# Substitutions in a nanobody against a DUF2795 domain-containing protein

## The starting design and how it sits

The starting design is a 114-residue nanobody, modelled against a largely helical surface of a DUF2795 domain-containing protein from Micromonosporaceae. Structures and outcomes alike are computed, so every statement about binding is a prediction from a modelled interface rather than a measurement.

Target sequence: MRFSPHFLKYLHPEIFPAQRDTLISAAIKAGAPDEVLEKLGAVDSQEEFTLRRLAQALAETRLSESR

Starting nanobody sequence: QVQLVETGGGLVQPGGSLRLSCTASGFISSNANATWYRQAPGKQRELVAVIFSSGNSANYTDSVRGRFTISRDNTKNMVYLQMNSLKPEDTAVYYCNVGNSRSWGQGTQVTVSS

The predicted pose of the binder on its target:
């Protein structure tokens, strides 16, 4: 099952790969809500994320909330 | 349109402290986040800190976490950056932004001499 990429409304695939702070800056420019920005702030700051890796990192937090 | 004025920069020794202020005027959404960016010579502008619109939480670039604190006073349309334990690598022009404004202020120079 494909993970639903809510964050893709604010992060176009062309910016990847990118580190956390680049992703946060892009999301701010796109008008992302606090919910998205807070989740981005929680990922590893040193990792260079592909789209897939970011989706995985965000899903690790969201799996406990989806029920 | 938002108008931004950054103040509080200066020359300090390593280990010193500065408090930057950002005055925002014009229309500001009640849900606007506020950010500080910095730009060192020859480098691209980078994110330093963001305080979220709820005012309950903030995020920091790793190199400043634990040393810098972003805060805001919405009654005065002010955003602050308290900078402690300053290092030479913090030398840059610091810029604020509120509500994703496309306009930037002149910034405020922070110089930490080793």
């Amino acid at each position: 099952m494909r993970f639903s990429p809510h964050f893709l409304k604010y992060l176009h695939p062309e910016i990847f790969p990118a580190q956390r702070d680049t992703l946060i800056s892009a999301a701010i420019k796109a008008g992302a809500p606090d919910e998205v920005l807070e989740k981005l702030g929680a990922v590893d700051s040193q990792e260079e994320f592909t789209l897939r890796r970011l989706a995985q990192a965000l899903a690790e937090t969201r799996l406990s909330e989806s029920r | 349109q938002v108008q931004l004025v950054e103040t509080g920069g200066g020359l300090v020794q390593p280990g010193g402290s500065l408090r930057l202020s950002c005055t925002a005027s014009g229309f500001i959404s009640s849900n606007a986040n506020a950010t500080w960016y910095r730009q060192a010579p020859g480098k691209q502008r980078e994110l330093v800190a963001v305080i979220f619109s709820s005012g309950n939480s903030a995020n920091y670039t790793d190199s400043v976490r634990g040393r810098f604190t972003i805060s805001r006073d919405n009654t005065k349309n002010m955003v602050y950056l308290q900078m402690n334990s300053l290092k030479p690598e913090d030398t840059a022009v610091y810029y604020c932004n509120v509500g994703n404004s496309r306009s930037w202020g002149q910034g405020t120079q922070v110089t930490v001499s080793s």

Numbering runs sequentially along each chain and follows no antibody scheme.

The binder uses both its loops and its framework. Thr35 in CDR1 and Val50 in CDR2 rest on target Ile28. Further along CDR2, Phe52 lies against target Asp34, Leu37 and Glu38, while Ser53 and Ser57 hydrogen-bond to target Asp34 and Glu38, respectively. In CDR3, Asn100 meets target Lys29.

In the framework, Leu47 covers target Asp21 and Ile24, and Thr61 hydrogen-bonds to that aspartate. Target Arg20 forms a hydrogen bond with the binder's Tyr60 backbone and a salt bridge with its Asp62, but also sits near its like-charged Arg65.

Each design is built on, and compared with, the best so far, called the template. Substitutions always refer to the binder.

## Val50→Ile and Asn59→Gln

The predicted grip of this variant on the target loosens. In the template, Val50 presses on target Ile28, while Asn59 only grazes target Arg20, Ile24 and Gly41. Each substitution adds a carbon and may disturb the fit, but the variant has no reliable placement from which to judge either. The starting design remains the template.

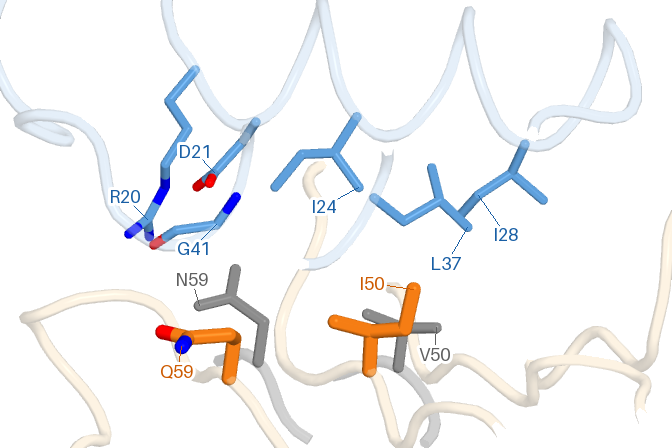
Val50→Ile and Asn59→Gln near target Arg20, Ile24 and Ile28, with old side chains gray, new ones orange and target residues blue. The close-ups each come from a single predicted structure, whose polar contacts are dashed; the text counts only contacts that most of the models share.

## Asn33→Ile and Ser57→His

Introduced together, these substitutions have essentially no effect on predicted binding. Ile33 settles against target Ile28 and Leu37, which Asn33 hardly reaches. His57 trades the serine's hydrogen bond to target Glu38 for one to the backbone of target Gly41. The binder shifts, and Leu47 and Phe52 change some of their partners. Gains and losses appear to cancel, and neither substitution is kept.

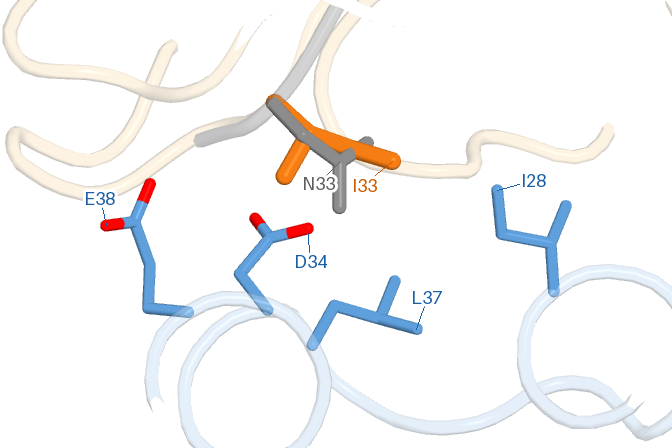
Asn33→Ile near target Ile28 and Leu37, with the old binder laid onto the new pose.

## Ser53→Pro and Asn100→Tyr

Relative to the template, this pair makes a poorer predicted binder. Ser53 hydrogen-bonds to target Asp34 through both backbone and side chain, and proline has neither an amide hydrogen nor a hydroxyl to donate. Tyr100 also replaces the amide that bonds to the backbone of target Lys29. Either change could matter, and the modelled arrangement is too uncertain to say. Both are dropped.

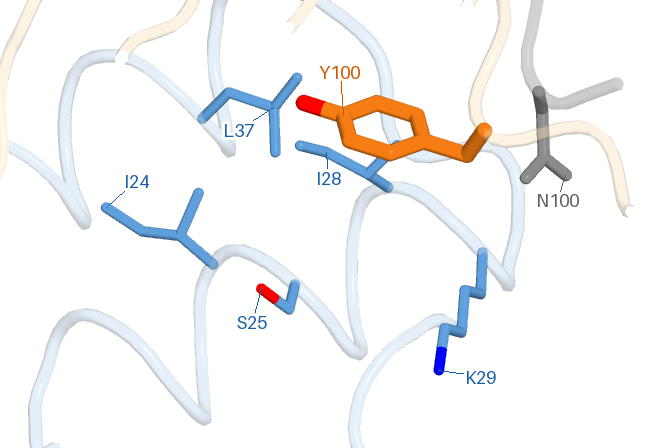
Asn100→Tyr near target Ile28 and Lys29.

## Asn33→Tyr and Ser53→Pro

The computed verdict on this pair is a probable impairment, with no dependable pose. Proline again removes the donors facing target Asp34, while tyrosine puts a large ring where Asn33 lightly touches target Ile28 and Leu37. The shared proline is a reasonable suspect, although it is never tested alone. The template stands.

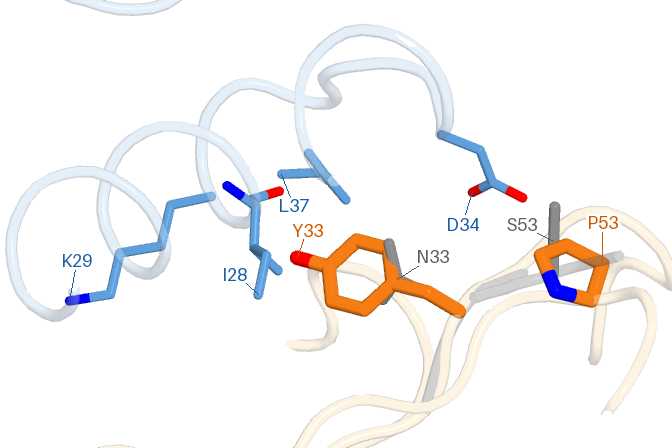
Asn33→Tyr and Ser53→Pro near target Ile28, Asp34 and Leu37.

## Ser53→Asp and Asn59→Gly

The predicted outcome is a loss of binding. Aspartate replaces a hydroxyl bonded to target Asp34 with a like charge, and glycine removes the side chain that skims target Arg20, Ile24 and Gly41. Both are plausible costs, but the complex is not modelled convincingly enough to show them. Neither is carried forward.

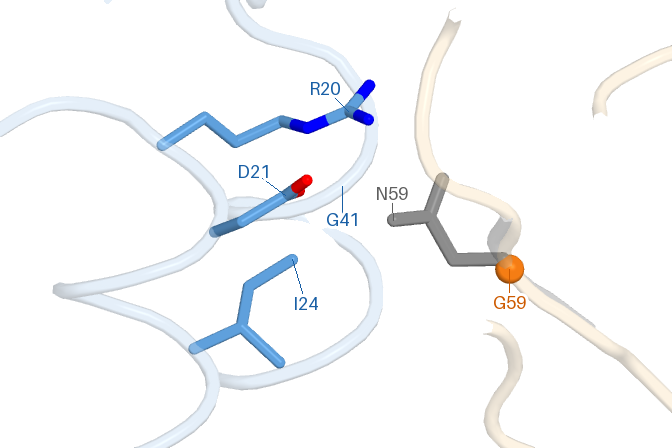
Asn59→Gly near target Arg20, Ile24 and Gly41.

## Thr35→Tyr and Ser54→His

Bearing these substitutions, the binder is expected to bind less strongly. Thr35 already touches target Ile28, and Ser54 sits at the fringe of target Asp34. Rings in place of these small side chains may crowd the interface, though the variant's position is unresolved. The template keeps both original residues.

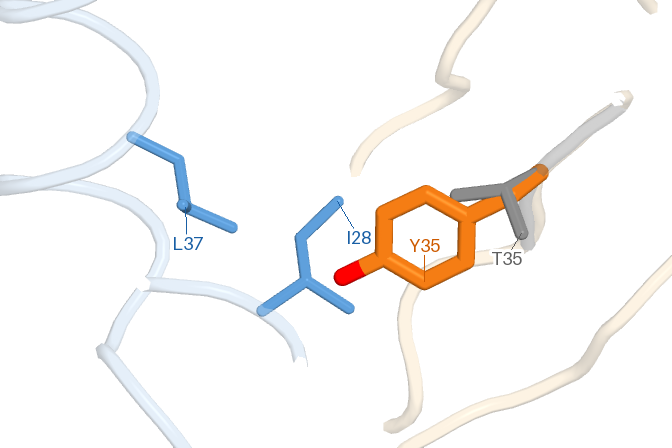
Thr35→Tyr near target Ile28 and Leu37.

## Ser57→Asn and Asn59→Asp

The modelled grip on the target loosens. Asn57 could in principle donate a hydrogen bond to target Glu38, as serine does, but its geometry differs. Asp59 brings negative charge near both target Arg20 and target Asp21, mixing attraction with repulsion. No trustworthy pose emerges to distinguish these effects, and the pair is set aside.

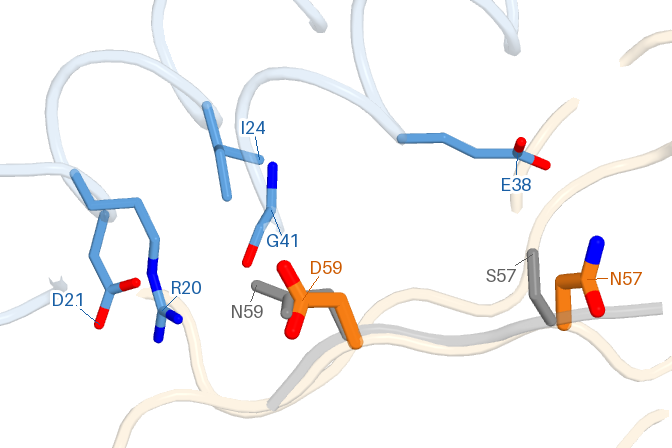
Ser57→Asn and Asn59→Asp near target Arg20, Asp21 and Glu38.

## Ser53→Glu

When introduced into this binder, Ser53→Glu impairs predicted binding and leaves its placement uncertain. This single substitution exchanges a hydroxyl bonded to target Asp34 for a carboxylate. The lost bond and the like charge probably cost more than this template can absorb, and it keeps its serine.

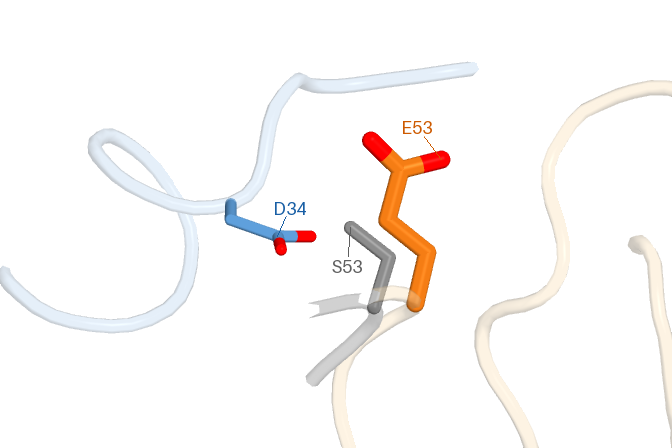
Ser53→Glu beside target Asp34.

## Phe52→Leu and Ser57→Asn

Against the template, this pair yields a poorer binder in the prediction. The Phe52 ring spans target Asp34, Leu37 and Glu38, a surface that leucine would probably cover less fully. However, the bond from Ser57 to target Glu38 is also at stake, and without a credible pose the two cannot be separated. Both are discarded.

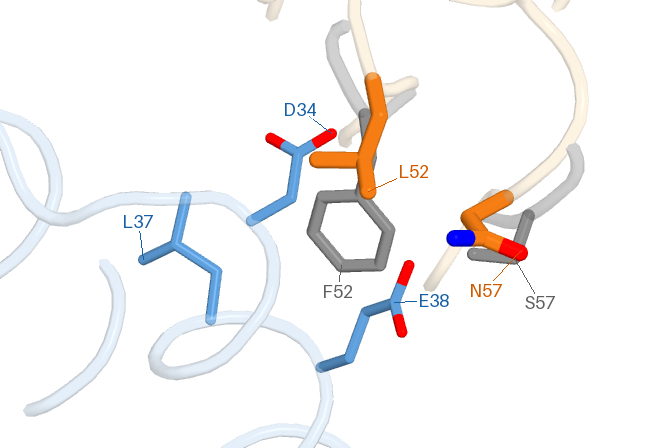
Phe52→Leu and Ser57→Asn near target Asp34, Leu37 and Glu38.

## Ser53→Glu and Asn59→Tyr

The computed verdict here is a probable improvement. Where Asn59 makes only glancing contact, Tyr59 lies against target Arg20, Asp21, Ile24 and Gly41 and hydrogen-bonds to the two charged residues. Glu53 keeps the backbone bond to target Asp34, but loses the side-chain bond and places a like charge nearby. Binder Tyr60 and Asp62 give up bonds to target Arg20 and Gln46, respectively.

Since Ser53→Glu alone is unfavorable, the tyrosine probably supplies the gain, with a ring for the nonpolar surface and a hydroxyl for its charged rim. Both substitutions enter the template.

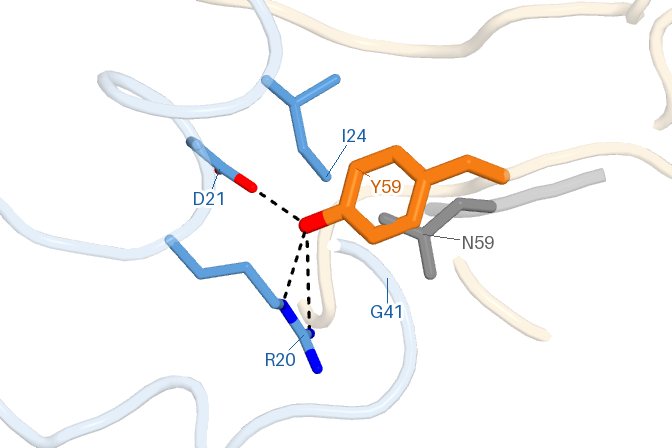
Asn59→Tyr among target Arg20, Asp21, Ile24 and Gly41.

## Tyr59→Phe

The outcome of Tyr59→Phe is a predicted loss of binding, and the binder no longer takes a well-defined position. Phenylalanine preserves the ring but lacks the hydroxyl. This suggests that the hydrogen bonding to target Arg20 and Asp21 matters, and that aromatic packing alone is insufficient. Tyr59 stays.

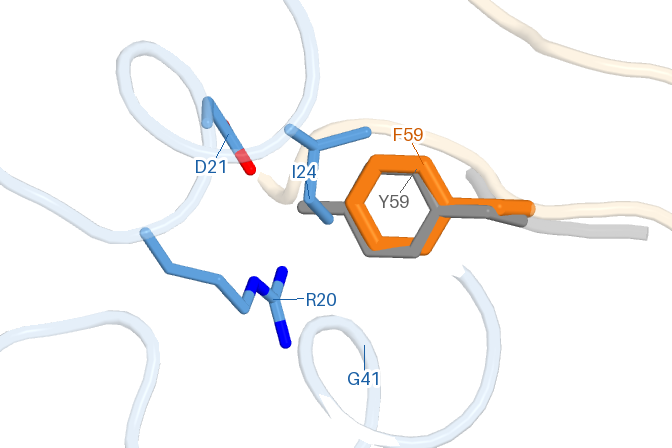
Tyr59→Phe near target Arg20, Asp21 and Ile24.

## Ser57→Arg

Bearing Ser57→Arg, the binder is predicted to bind far more strongly. The serine's hydrogen bond to target Glu38 becomes a salt bridge. Binder Asn33 also gains a hydrogen bond to target Asp34, and binder Asn100 reaches target Gly31. In exchange, binder Ser54 loses a backbone bond to target Asp34, and Tyr59 no longer packs against target Asp21, though it still bonds to it.

A long, positive side chain likely suits this acidic stretch better than the neutral residues tried here. Arg57 joins the template.

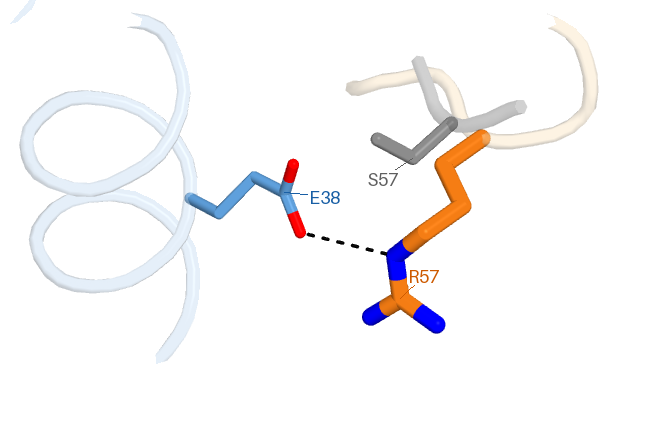
Ser57→Arg beside target Glu38.

## Tyr59→Asn

The predicted grip of this variant loosens sharply, and its docking becomes unreliable. Restoring the original asparagine removes the ring from target Ile24 and Gly41, and the shorter side chain probably cannot reproduce the bonds to target Arg20 and Asp21. Arg57 does not make up the difference, so the template keeps Tyr59.

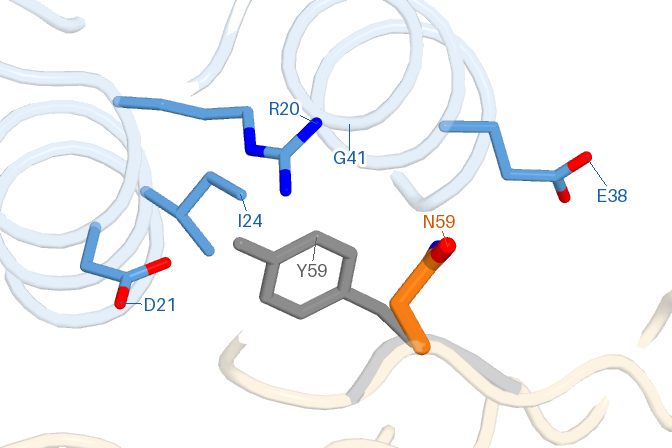
Tyr59→Asn near target Arg20, Asp21, Ile24 and Gly41.

## Ser54→Leu and Gly99→Val

Introduced together, these substitutions severely impair modelled binding. Ser54 just brushes target Asp34, and Gly99 just brushes target Ile28. Leucine puts a nonpolar group beside a carboxylate, while valine adds bulk and may restrict the CDR3 backbone. With no firm placement of the binder, these remain conjectures. Neither substitution is retained.

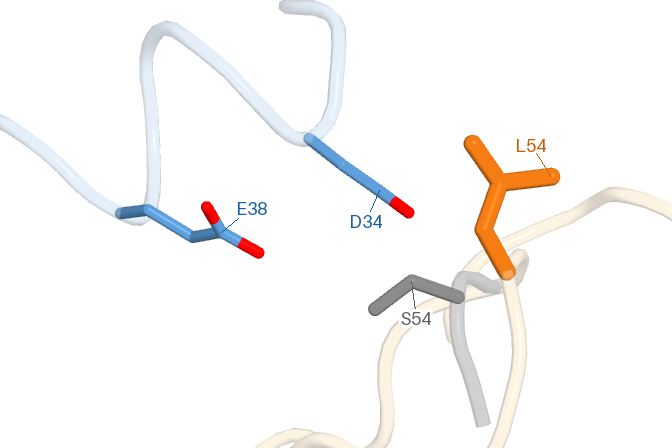
Ser54→Leu near target Asp34 and Glu38.

## Ala32→Pro and Asn56→Asp

Relative to the template, this pair makes a better predicted binder. Neither position touches the target consistently, before or after, so the contacts do not explain the gain. Proline might stiffen CDR1, or aspartate might steady CDR2, but neither is tested alone. Both are carried forward.

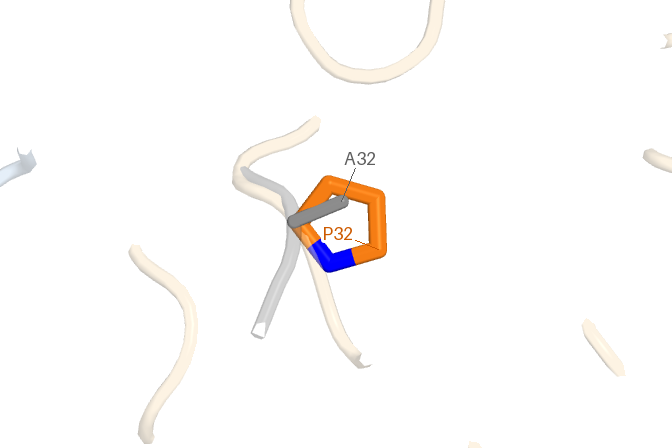
Ala32→Pro, with no target residue close enough to be drawn.

## Asp56→Asn and Tyr59→Asn

The computed verdict on these two reversions is a probable impairment, and a large one. Asp56 has no lasting contact to lose, whereas Tyr59 bonds to target Arg20 and Asp21 and covers target Ile24 and Gly41. The variant's pose is indeterminate, but the earlier reversion points toward the missing tyrosine. The template is unchanged.

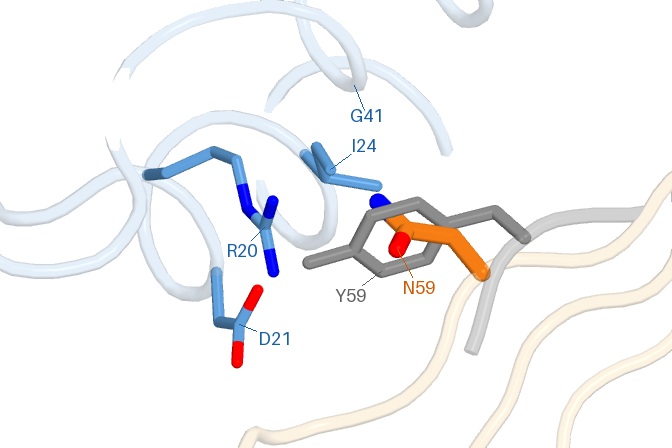
Tyr59→Asn beside target Arg20, Asp21, Ile24 and Gly41.

## Tyr59→Asn on its own

The predicted outcome is a large loss of binding, again without a settled pose. Asp56 is present this time, so giving up the tyrosine, with its hold on target Arg20, Asp21, Ile24 and Gly41, is enough to cause a large drop. Tyr59 remains in the template.

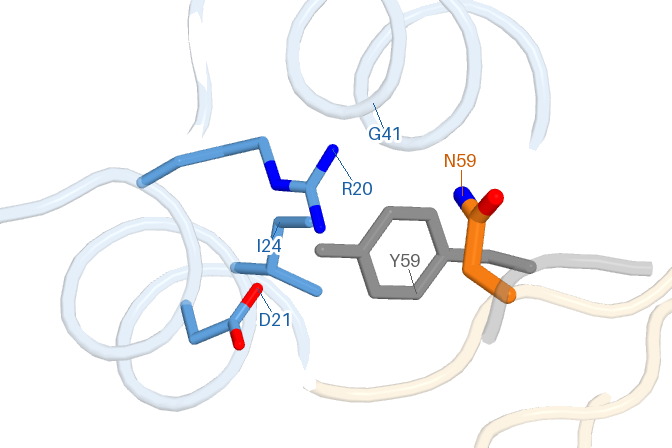
The single substitution Tyr59→Asn near target Arg20, Asp21 and Ile24.

## Asn33→Arg and Tyr59→Gln

Bearing these substitutions, the binder is expected to bind far less strongly. Arg33 turns a hydrogen bond with target Asp34 into a salt bridge, bonds to the backbone of target Ala32 and leans on target Leu37. Gln59 bonds to the backbone of that leucine, but loses the tyrosine's contacts around target Arg20. Binder Asn100 also leaves target Gly31.

The loss fits the other replacements of Tyr59, although the arginine's own effect is unknown. Attractive new contacts do not guarantee a better design, and the pair is dropped.

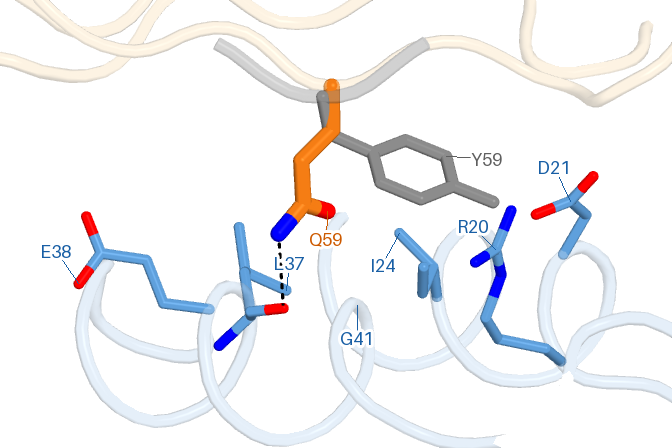
Tyr59→Gln near target Arg20, Asp21 and Leu37.

## The best design

The best design carries Ala32→Pro, Ser53→Glu, Asn56→Asp, Ser57→Arg and Asn59→Tyr. It is predicted to bind far better than the starting design, and its interface is modelled with confidence.

Final nanobody sequence: QVQLVETGGGLVQPGGSLRLSCTASGFISSNPNATWYRQAPGKQRELVAVIFESGDRAYYTDSVRGRFTISRDNTKNMVYLQMNSLKPEDTAVYYCNVGNSRSWGQGTQVTVSS

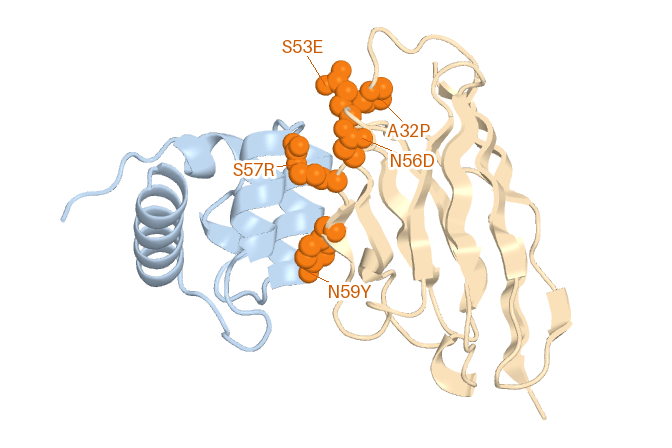
The whole final complex, with the target pale blue, the binder pale orange and the side chains that differ from the start as orange spheres.

## What this target wants from a binder

The predictions most clearly favor two CDR2 side chains. Position 59 calls for tyrosine, which covers target Ile24 and Gly41 while hydrogen-bonding to target Arg20 and Asp21. Position 57 calls for a long, positive side chain, here arginine, to pair with target Glu38.

Around these, the modelled interface retains binder Phe52 over target Leu37, binder Leu47 over target Ile24, and binder Asn100 against target Lys29 and Gly31. Binder Asn33, Thr61 and Asp62 supply polar partners for target Asp34, Asp21 and Arg20, respectively. These roles rest mainly on contacts, since none is tested by a single substitution. Pro32 and Asp56 are favored as a pair, for reasons unknown.

The predictions argue most strongly against replacing Tyr59, even with phenylalanine. At position 53 they favor keeping a backbone donor for target Asp34, which argues against proline. Glutamate there is unfavorable alone and is carried along with Tyr59, so it should not be copied as an improvement. Added bulk at positions 35, 50, 54 and 99 also deserves caution, although each appears only in paired substitutions that lower predicted binding.